# Designing a minibinder against a muconolactone isomerase domain

The target is a muconolactone isomerase domain-containing protein from Chitinophagaceae.

Target sequence: MAAYFFQIELPVFTTEMMAVVPEHRHNVNKLFSEGKLLSYSVSLNRDMIWCVINAEDEQVAMEQVIAFPLYPFFVDVTCTPLLFHNTLPSSLPGIFLN

Starting binder sequence: MSEERRAMRELVRRLIEAGSPESREEIRRAIERFRRGEISAFEAADDIIDALIPIVRGLYREEGLPTNSDEYKGVLRALVKYVRAEAAAQ

In silico complex, binder last:
């Protein structure tokens, strides 16, 4: 298993694309819950997606991207294998938010 | 039903038959959960796609065919498109 960084370029968002967003969001949440997706970010103007996929190799990681509901609209997809991917722990209790 | 759709339907049926018992059970469970109203047609499609992709990968690997080719990616795109189109028709 390794981490693969994907940079995905989107066109100007259309109503056709917006119709797919609920299914796309569901797929993203599913991949997070399965440990296949480690991070998912969208640019403010929605022209870029950056995500990190956990997979056995680059080809399997690309299979997950091809399966994205929004994939037919992707203008460009690049993959960079990562040596490591570190994030902040997300499970801290709210007591430190005081 | 179009000739293309019928061919894809038969292909998917044959892929399921070629799958492991685990993959077949995942597909059966997704369909049953959809029929019971526990998940949407699109949620079931996502589960089915997840089960089918490893089957296609396994068949390519068994035949010694590359899984990083444009042809392989095209097969996956066609498969995903078909399954989602069937879900949209529900």
């Amino acid at each position: 298993m390794a981490a693969y960084f994907f940079q995905i370029e989107l066109p100007v968002f259309t109503t056709e694309m917006m119709a797919v967003v609920p299914e796309h969001r569901h797929n993203v949440n599913k991949l997070f819950s399965e440990g296949k997706l480690l991070s998912y970010s969208v640019s403010l103007n929605r022209d870029m997606i950056w995500c990190v996929i956990n997979a056995e190799d680059e080809q399997v990681a690309m299979e997950q991207v091809i399966a994205f509901p929004l994939y037919p609209f992707f203008v460009d997809v690049t993959c960079t294998p990562l040596l490591f991917h570190n994030t902040l722990p997300s499970s801290l209790p709210g007591i430190f938010l005081n | 039903m179009s000739e293309e759709r019928r061919a894809m339907r038969e292909l998917v049926r044959r892929l399921i038959e070629a799958g492991s018992p685990e993959s077949r059970e995942e597909i059966r469970r997704a369909i049953e959960r959809f029929r019971r109203g526990e998940i949407s047609a699109f949620e079931a499609a996502d589960d089915i796609i997840d089960a089918l992709i490893p089957i296609v990968r396994g068949l390519y690997r068994e035949e010694g065919l590359p899984t990083n080719s444009d042809e392989y990616k095209g097969v996956l795109r066609a498969l995903v498109k078909y399954v989602r189109a069937e879900a949209a028709a529900q």

All structures and binding outcomes here are predicted rather than measured.

## Binder helix 3 and the loop that follows it

Problem: In trial 1, the starting binder is the template, meaning the best design so far. Is R to Y at position 61 a gain-of-affinity swap?

Solution: No, it greatly reduces predicted affinity. Binder R61 forms salt bridges with target E56 and D57, whereas the Y61 variant cannot be placed reliably on the target. A neutral ring probably cannot replace a positive charge beside this acidic pair.

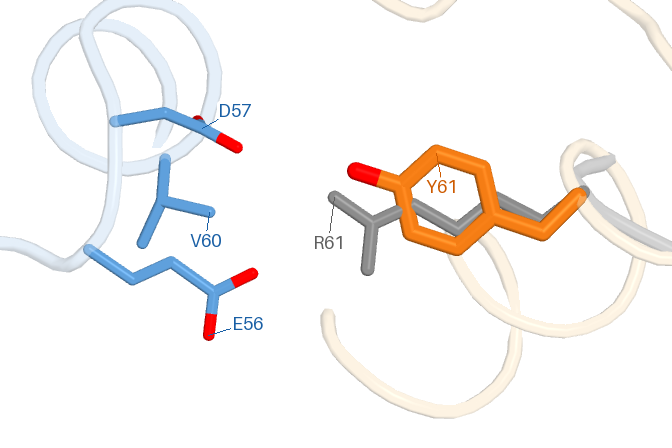
R to Y at position 61, overlaid on the template's pose near target E56, D57 and V60, with the old side chain gray, the new one orange and target residues blue. The close-ups each come from a single predicted structure, whose polar contacts are dashed; the text counts only contacts that most of the models share.

Problem: If we swap E to S at position 43 in trial 2, do we lose affinity?

Solution: Yes, predicted affinity falls sharply. Binder E43 lies against target H26 and hydrogen bonds to it; with serine, no dependable complex emerges. Serine is also polar, but is probably too short to reach the histidine.

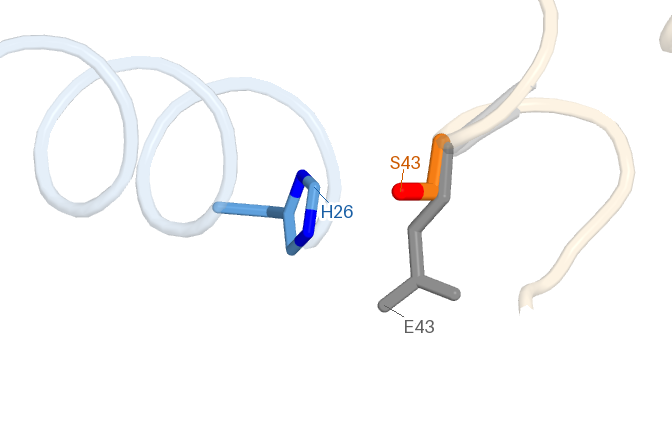
E to S at position 43, overlaid on the template's pose beside target H26.

Problem: True or false for trial 3: R to I at position 57 strengthens binding to the target.

Solution: False; modelled binding gets much weaker. Binder R57 rests on target V60 and forms a salt bridge with target E63, while the variant's placement is uncertain. Arginine offers both a nonpolar stem and a charged tip, and isoleucine presumably replaces only the first.

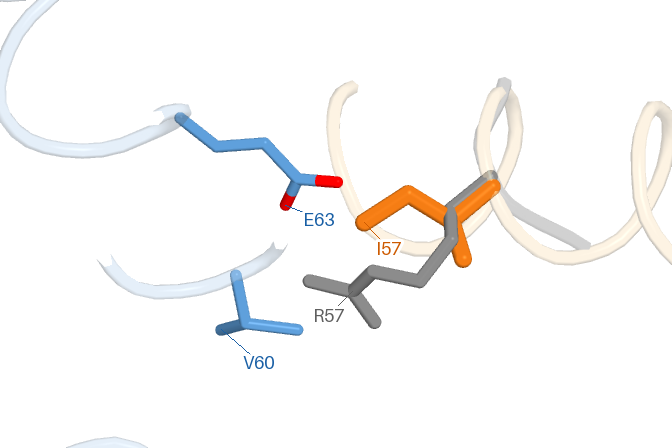
R to I at position 57, overlaid on the template's pose near target V60 and E63.

Problem: Would the trial 4 variant, I to L at position 53, be preferred over the template for engaging the target?

Solution: No, the template is predicted to bind better. Binder I53 sits against target E63, and leucine leaves the binding arrangement in doubt. The two side chains match in size but branch differently, so shape may matter here.

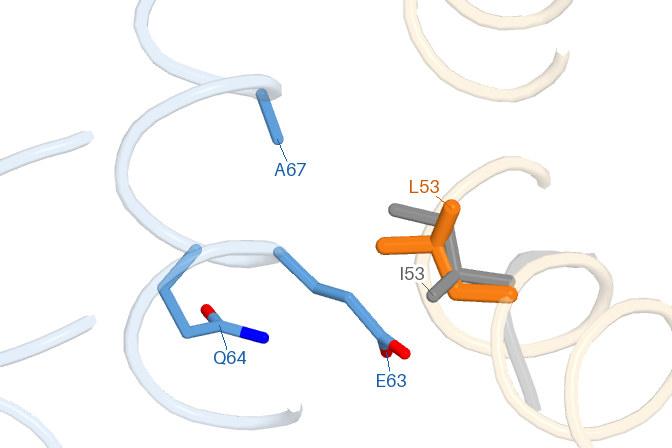
I to L at position 53, with target E63, Q64 and A67.

Problem: Tell me plainly whether E to R at position 43, in trial 5, helps or harms binding.

Solution: It harms predicted binding severely. The template's E43 touches and hydrogen bonds to target H26, but the arginine variant has no trustworthy fit. Length alone seems insufficient, and the positive charge or extra bulk may be unwelcome.

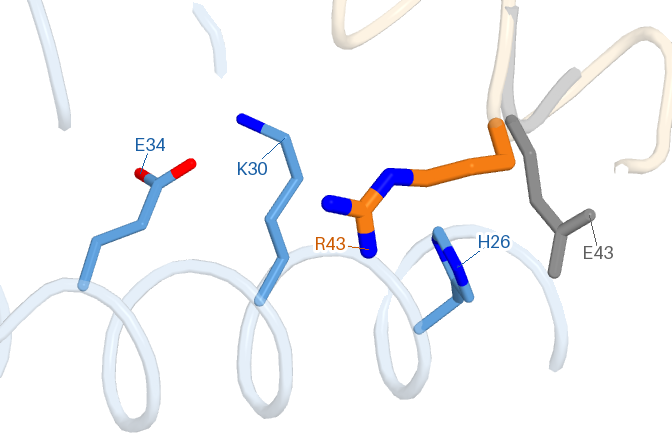
E to R at position 43, overlaid on the template's pose near target H26, K30 and E34.

Problem: In trial 6, is T to P at position 67 a gain-of-affinity swap?

Solution: No, computed affinity drops steeply. Binder T67, in the loop, only grazes target Q59, yet proline leaves no reliable complex. So faint a contact does not explain the loss; proline may distort the loop by restricting its backbone.

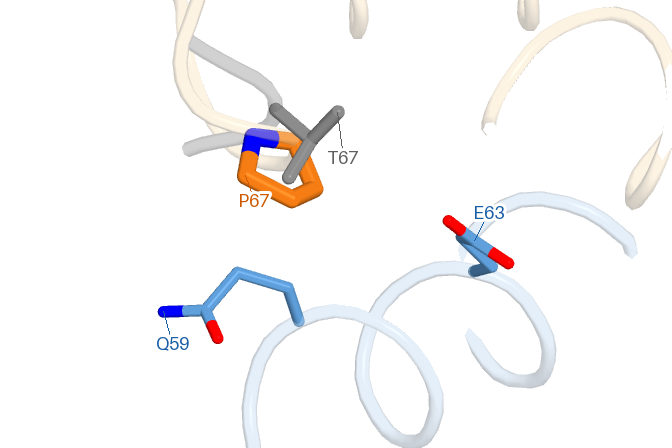
T to P at position 67, overlaid on the template's pose near target Q59 and E63.

## Opposite target E23 and K30

Problem: If we swap D to T at position 46 in trial 7, do we lose affinity?

Solution: No, we gain predicted affinity, and T46 enters the template. On helix 3, binder D46 holds a negative charge close to target E23, whereas neutral T46 rests against target K30. Elsewhere, binder R57 gains packing against target E63, and binder E43 loses its hydrogen bond to target H26. Relief of repulsion is a likely reason for the gain.

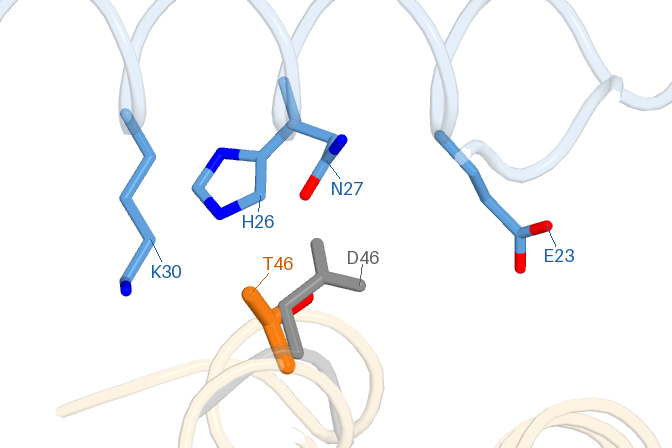
D to T at position 46, with target E23, H26, N27 and K30.

Problem: True or false for trial 8: F to Q at position 42 strengthens binding to the target.

Solution: False; predicted binding gets weaker. Both side chains lean on target E23 from helix 3, and in the variant binder R84 also meets E23 and forms a salt bridge with it. These contacts do not account for the decline, though the ring's broader surface may help in this template.

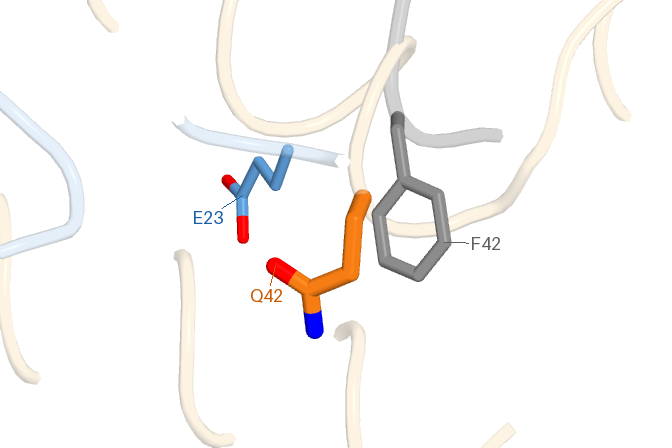
F to Q at position 42, beside target E23.

Problem: Would the trial 9 variant, D to L at position 47, be preferred over the template?

Solution: No, the template is expected to bind far better. Binder D47, on helix 3, forms a salt bridge with target K30, and the leucine variant finds no convincing placement. Unlike the acid at position 46, this one has an oppositely charged partner, which probably makes it costly to remove.

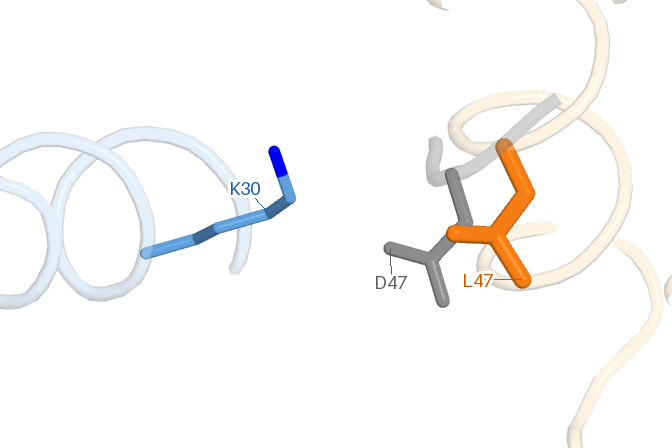
D to L at position 47, beside target K30.

## Binder helices 3 and 4 and their connecting loop

Problem: Tell me plainly whether V to A at position 80, in trial 10, helps or harms binding.

Solution: It does great harm to modelled binding. Binder V80, on helix 4, nestles against target A67; with alanine, the complex becomes uncertain. Removing two methyl groups may leave a gap in this nonpolar contact.

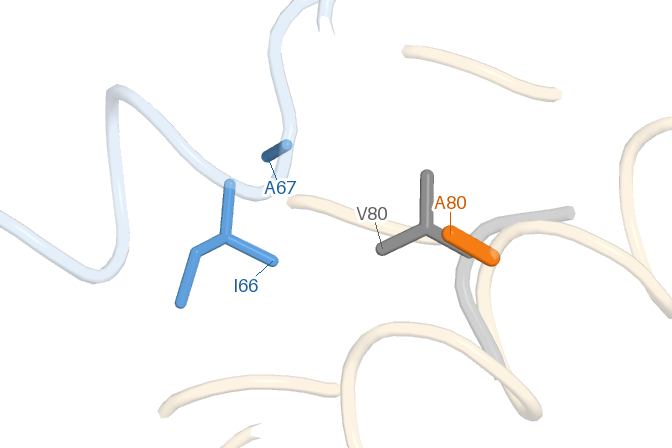
V to A at position 80, with target I66 and A67.

Problem: In trial 11, is R to E at position 61 a gain-of-affinity swap?

Solution: No, it cuts predicted affinity heavily. In this template binder R61 only brushes target D57, yet the glutamate variant cannot be positioned with confidence. Together with the tyrosine result, this suggests that the acidic patch favors a positive neighbor even without close contact.

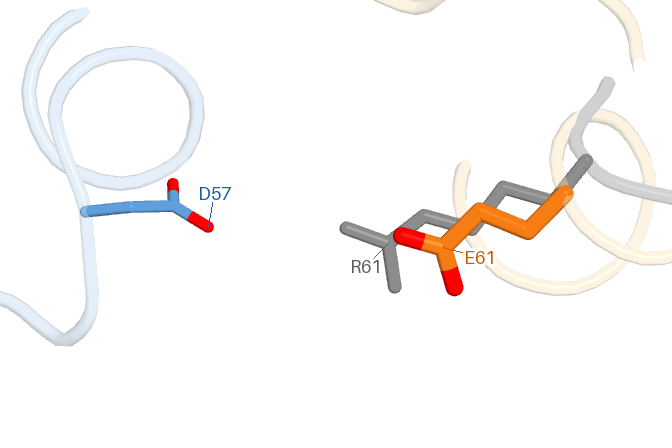
R to E at position 61, beside target D57.

Problem: If we swap T to D at position 67 in trial 12, do we lose affinity?

Solution: Yes, computed affinity falls a long way. Binder T67 again has only a glancing contact with target Q59, and aspartate yields no credible arrangement. The contacts offer little explanation, but two very different replacements faring badly suggests that threonine supports the loop's shape.

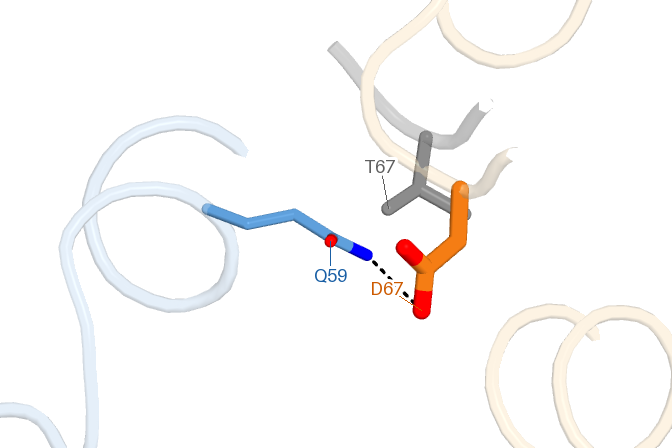
T to D at position 67, beside target Q59.

Problem: True or false for trial 13: P to R at position 54 strengthens binding to the target.

Solution: True, predicted binding improves, and R54 joins the template. Binder P54 has no consistent target contact, while R54 comes near the similarly charged target K36, and binder R57 loses its packing against target E63. None of this explains a gain. Proline lacks the backbone hydrogen that helices use for bonding, so replacing it may steady helix 3.

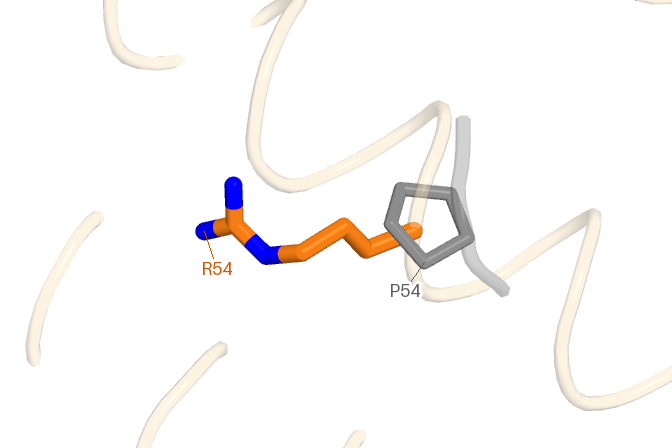
P to R at position 54, with no target residue near enough to be drawn.

Problem: With R54 in place, would the trial 14 variant, D to L at position 47, be preferred over the template?

Solution: No, the template again has far better predicted binding. Binder D47 still pairs with target K30, and leucine again leaves the complex unresolved. The same result in two templates supports the inference that this salt bridge matters in both.

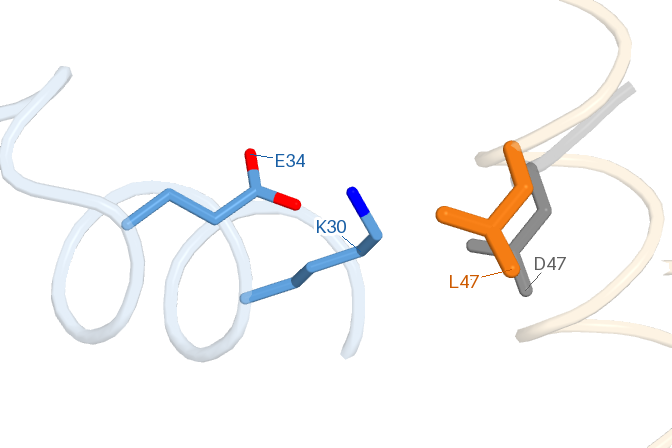
D to L at position 47, with target K30 and E34.

Problem: Trial 15 combines F to Q at position 42, D to K at position 50 and K to F at position 73. Tell me plainly whether the combination helps or harms binding.

Solution: It helps predicted binding, and all three swaps enter the template. Binder Q42 lies against target E23, as F42 does. Binder D50 forms salt bridges with target K30 and K36 but sits near the acidic target E34; K50 instead hydrogen bonds to target N27 and rests on target A67. On helix 4, binder K73 touches target I66, whereas F73 spreads across target Q59, M62 and I66, a largely nonpolar surface that should suit a ring.

Other contacts shift too. Binder E43 regains its hydrogen bond to target H26 while nearing the like charge of target E23, and binder I49 meets target A67. Binder T46 and V80 lose their packing against target K30 and A67 respectively, and binder R61 loses a salt bridge with target D57. No single swap can take the credit, although the loss with Q42 alone in trial 8 hints that the gain depends on one or both of the others.

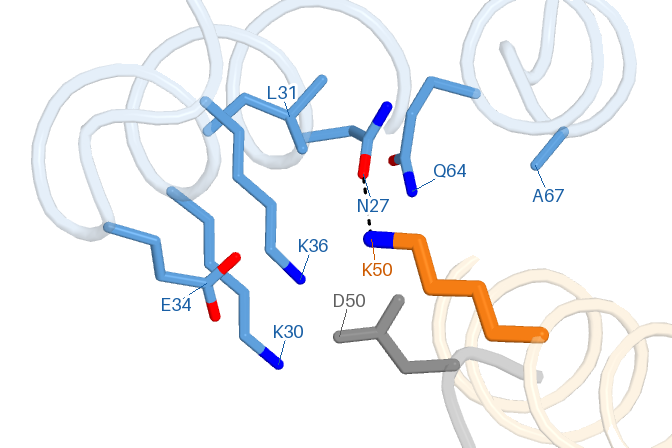
D to K at position 50, with target N27, K30, L31, E34, K36, Q64 and A67.

## Around target P72 and H26

Problem: Describe the binding consequence of K to N at position 81 in trial 16.

Solution: Improvement, in the prediction, so N81 is carried forward. Binder K81, on helix 4, makes no lasting target contact, and N81 just skims target P72. That contact is too slight to explain the gain with any certainty, though a shorter, neutral side chain may fit this edge more easily.

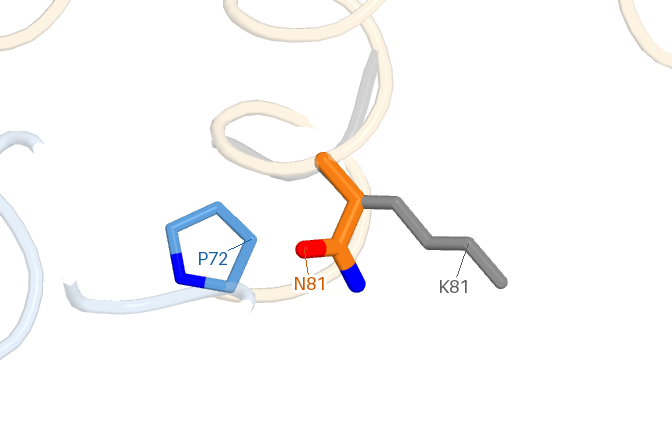
K to N at position 81, beside target P72.

Problem: In trial 17, is E to Q at position 43 a gain-of-affinity swap?

Solution: No, predicted affinity is essentially unchanged, and the template keeps E43. Both side chains lie against target E23 and H26. Glutamine removes the like-charge pairing with E23, but binder R77 loses a hydrogen bond to target Y71, so the effects may cancel. Set beside the serine and arginine results in the starting binder, this suggests that size and shape matter more here than negative charge.

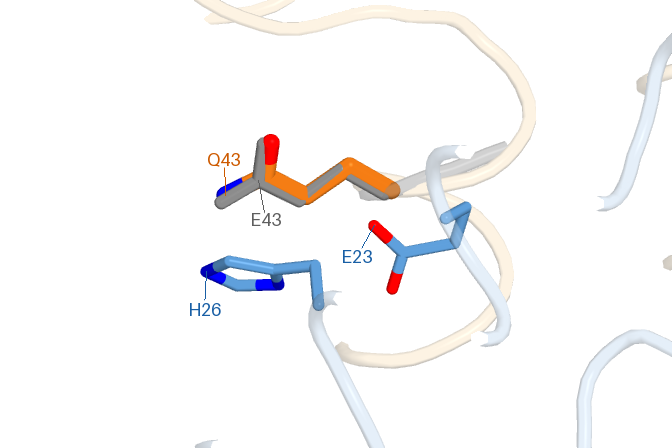
E to Q at position 43, with target E23 and H26.

Problem: If we swap R to I at position 84 in trial 18, do we lose affinity?

Solution: Yes, modelled affinity falls drastically. Binder R84, on helix 4, hydrogen bonds to the backbone of target A67 and lies along target P69 and P72; the isoleucine variant has no well-defined placement. Its side chain cannot donate that bond and probably lacks the reach to cover both prolines.

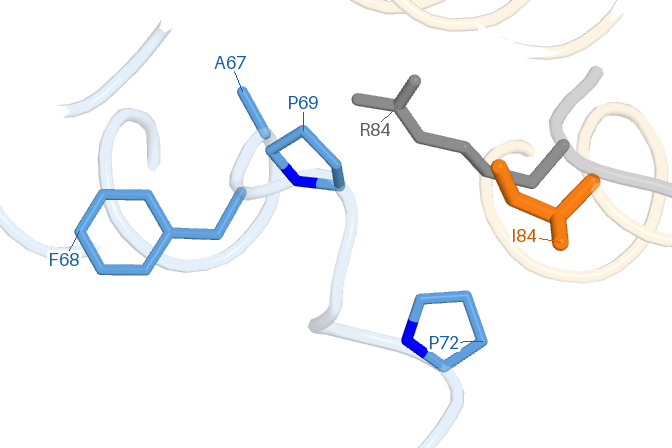
R to I at position 84, with target A67, F68, P69 and P72.

## The whole interface

The best design is the template from trial 16, which is predicted to bind far better than the starting binder. It carries Q42, T46, K50, R54, F73 and N81.

Final binder sequence: MSEERRAMRELVRRLIEAGSPESREEIRRAIERFRRGEISAQEAATDIIKALIRIVRGLYREEGLPTNSDEYFGVLRALVNYVRAEAAAQ

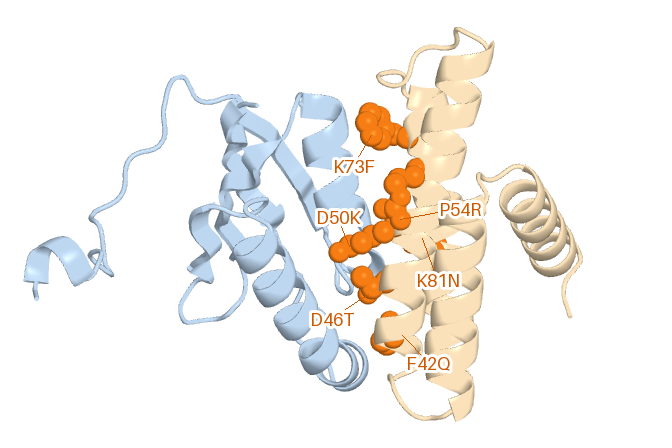
The final complex, with the target pale blue, the binder pale orange and side chains that differ from the start shown as orange spheres.

On binder helix 3, the predictions favor neutral threonine over aspartate at position 46, where it ends up hydrogen bonding to target E23, and glutamate or glutamine at position 43 against target H26. They favor isoleucine at position 53 and arginine at position 57 against target E63, which binder Y72 and L76 also contact.

On helix 4, they favor valine over alanine at position 80, now against target I66, and a long hydrogen-bond donor at position 84 to reach the backbone of target A67. An aromatic ring at position 73 is favored as part of a set with K50 and Q42. Binder I49, N68 and R77 complete the interface at target A67, Q59 and Y71 respectively, although they, like Y72 and L76, remain untested. Outside the main contacts, binder R54 and N81 are preferred to the original proline and lysine.

The predictions argue against serine or arginine at position 43, proline or aspartate at position 67, and nonpolar replacements for binder D47, R57 or R84. They also favor keeping R61 over tyrosine or glutamate, though the evidence for D47 and R61 comes from earlier templates and neither is among the final contacts.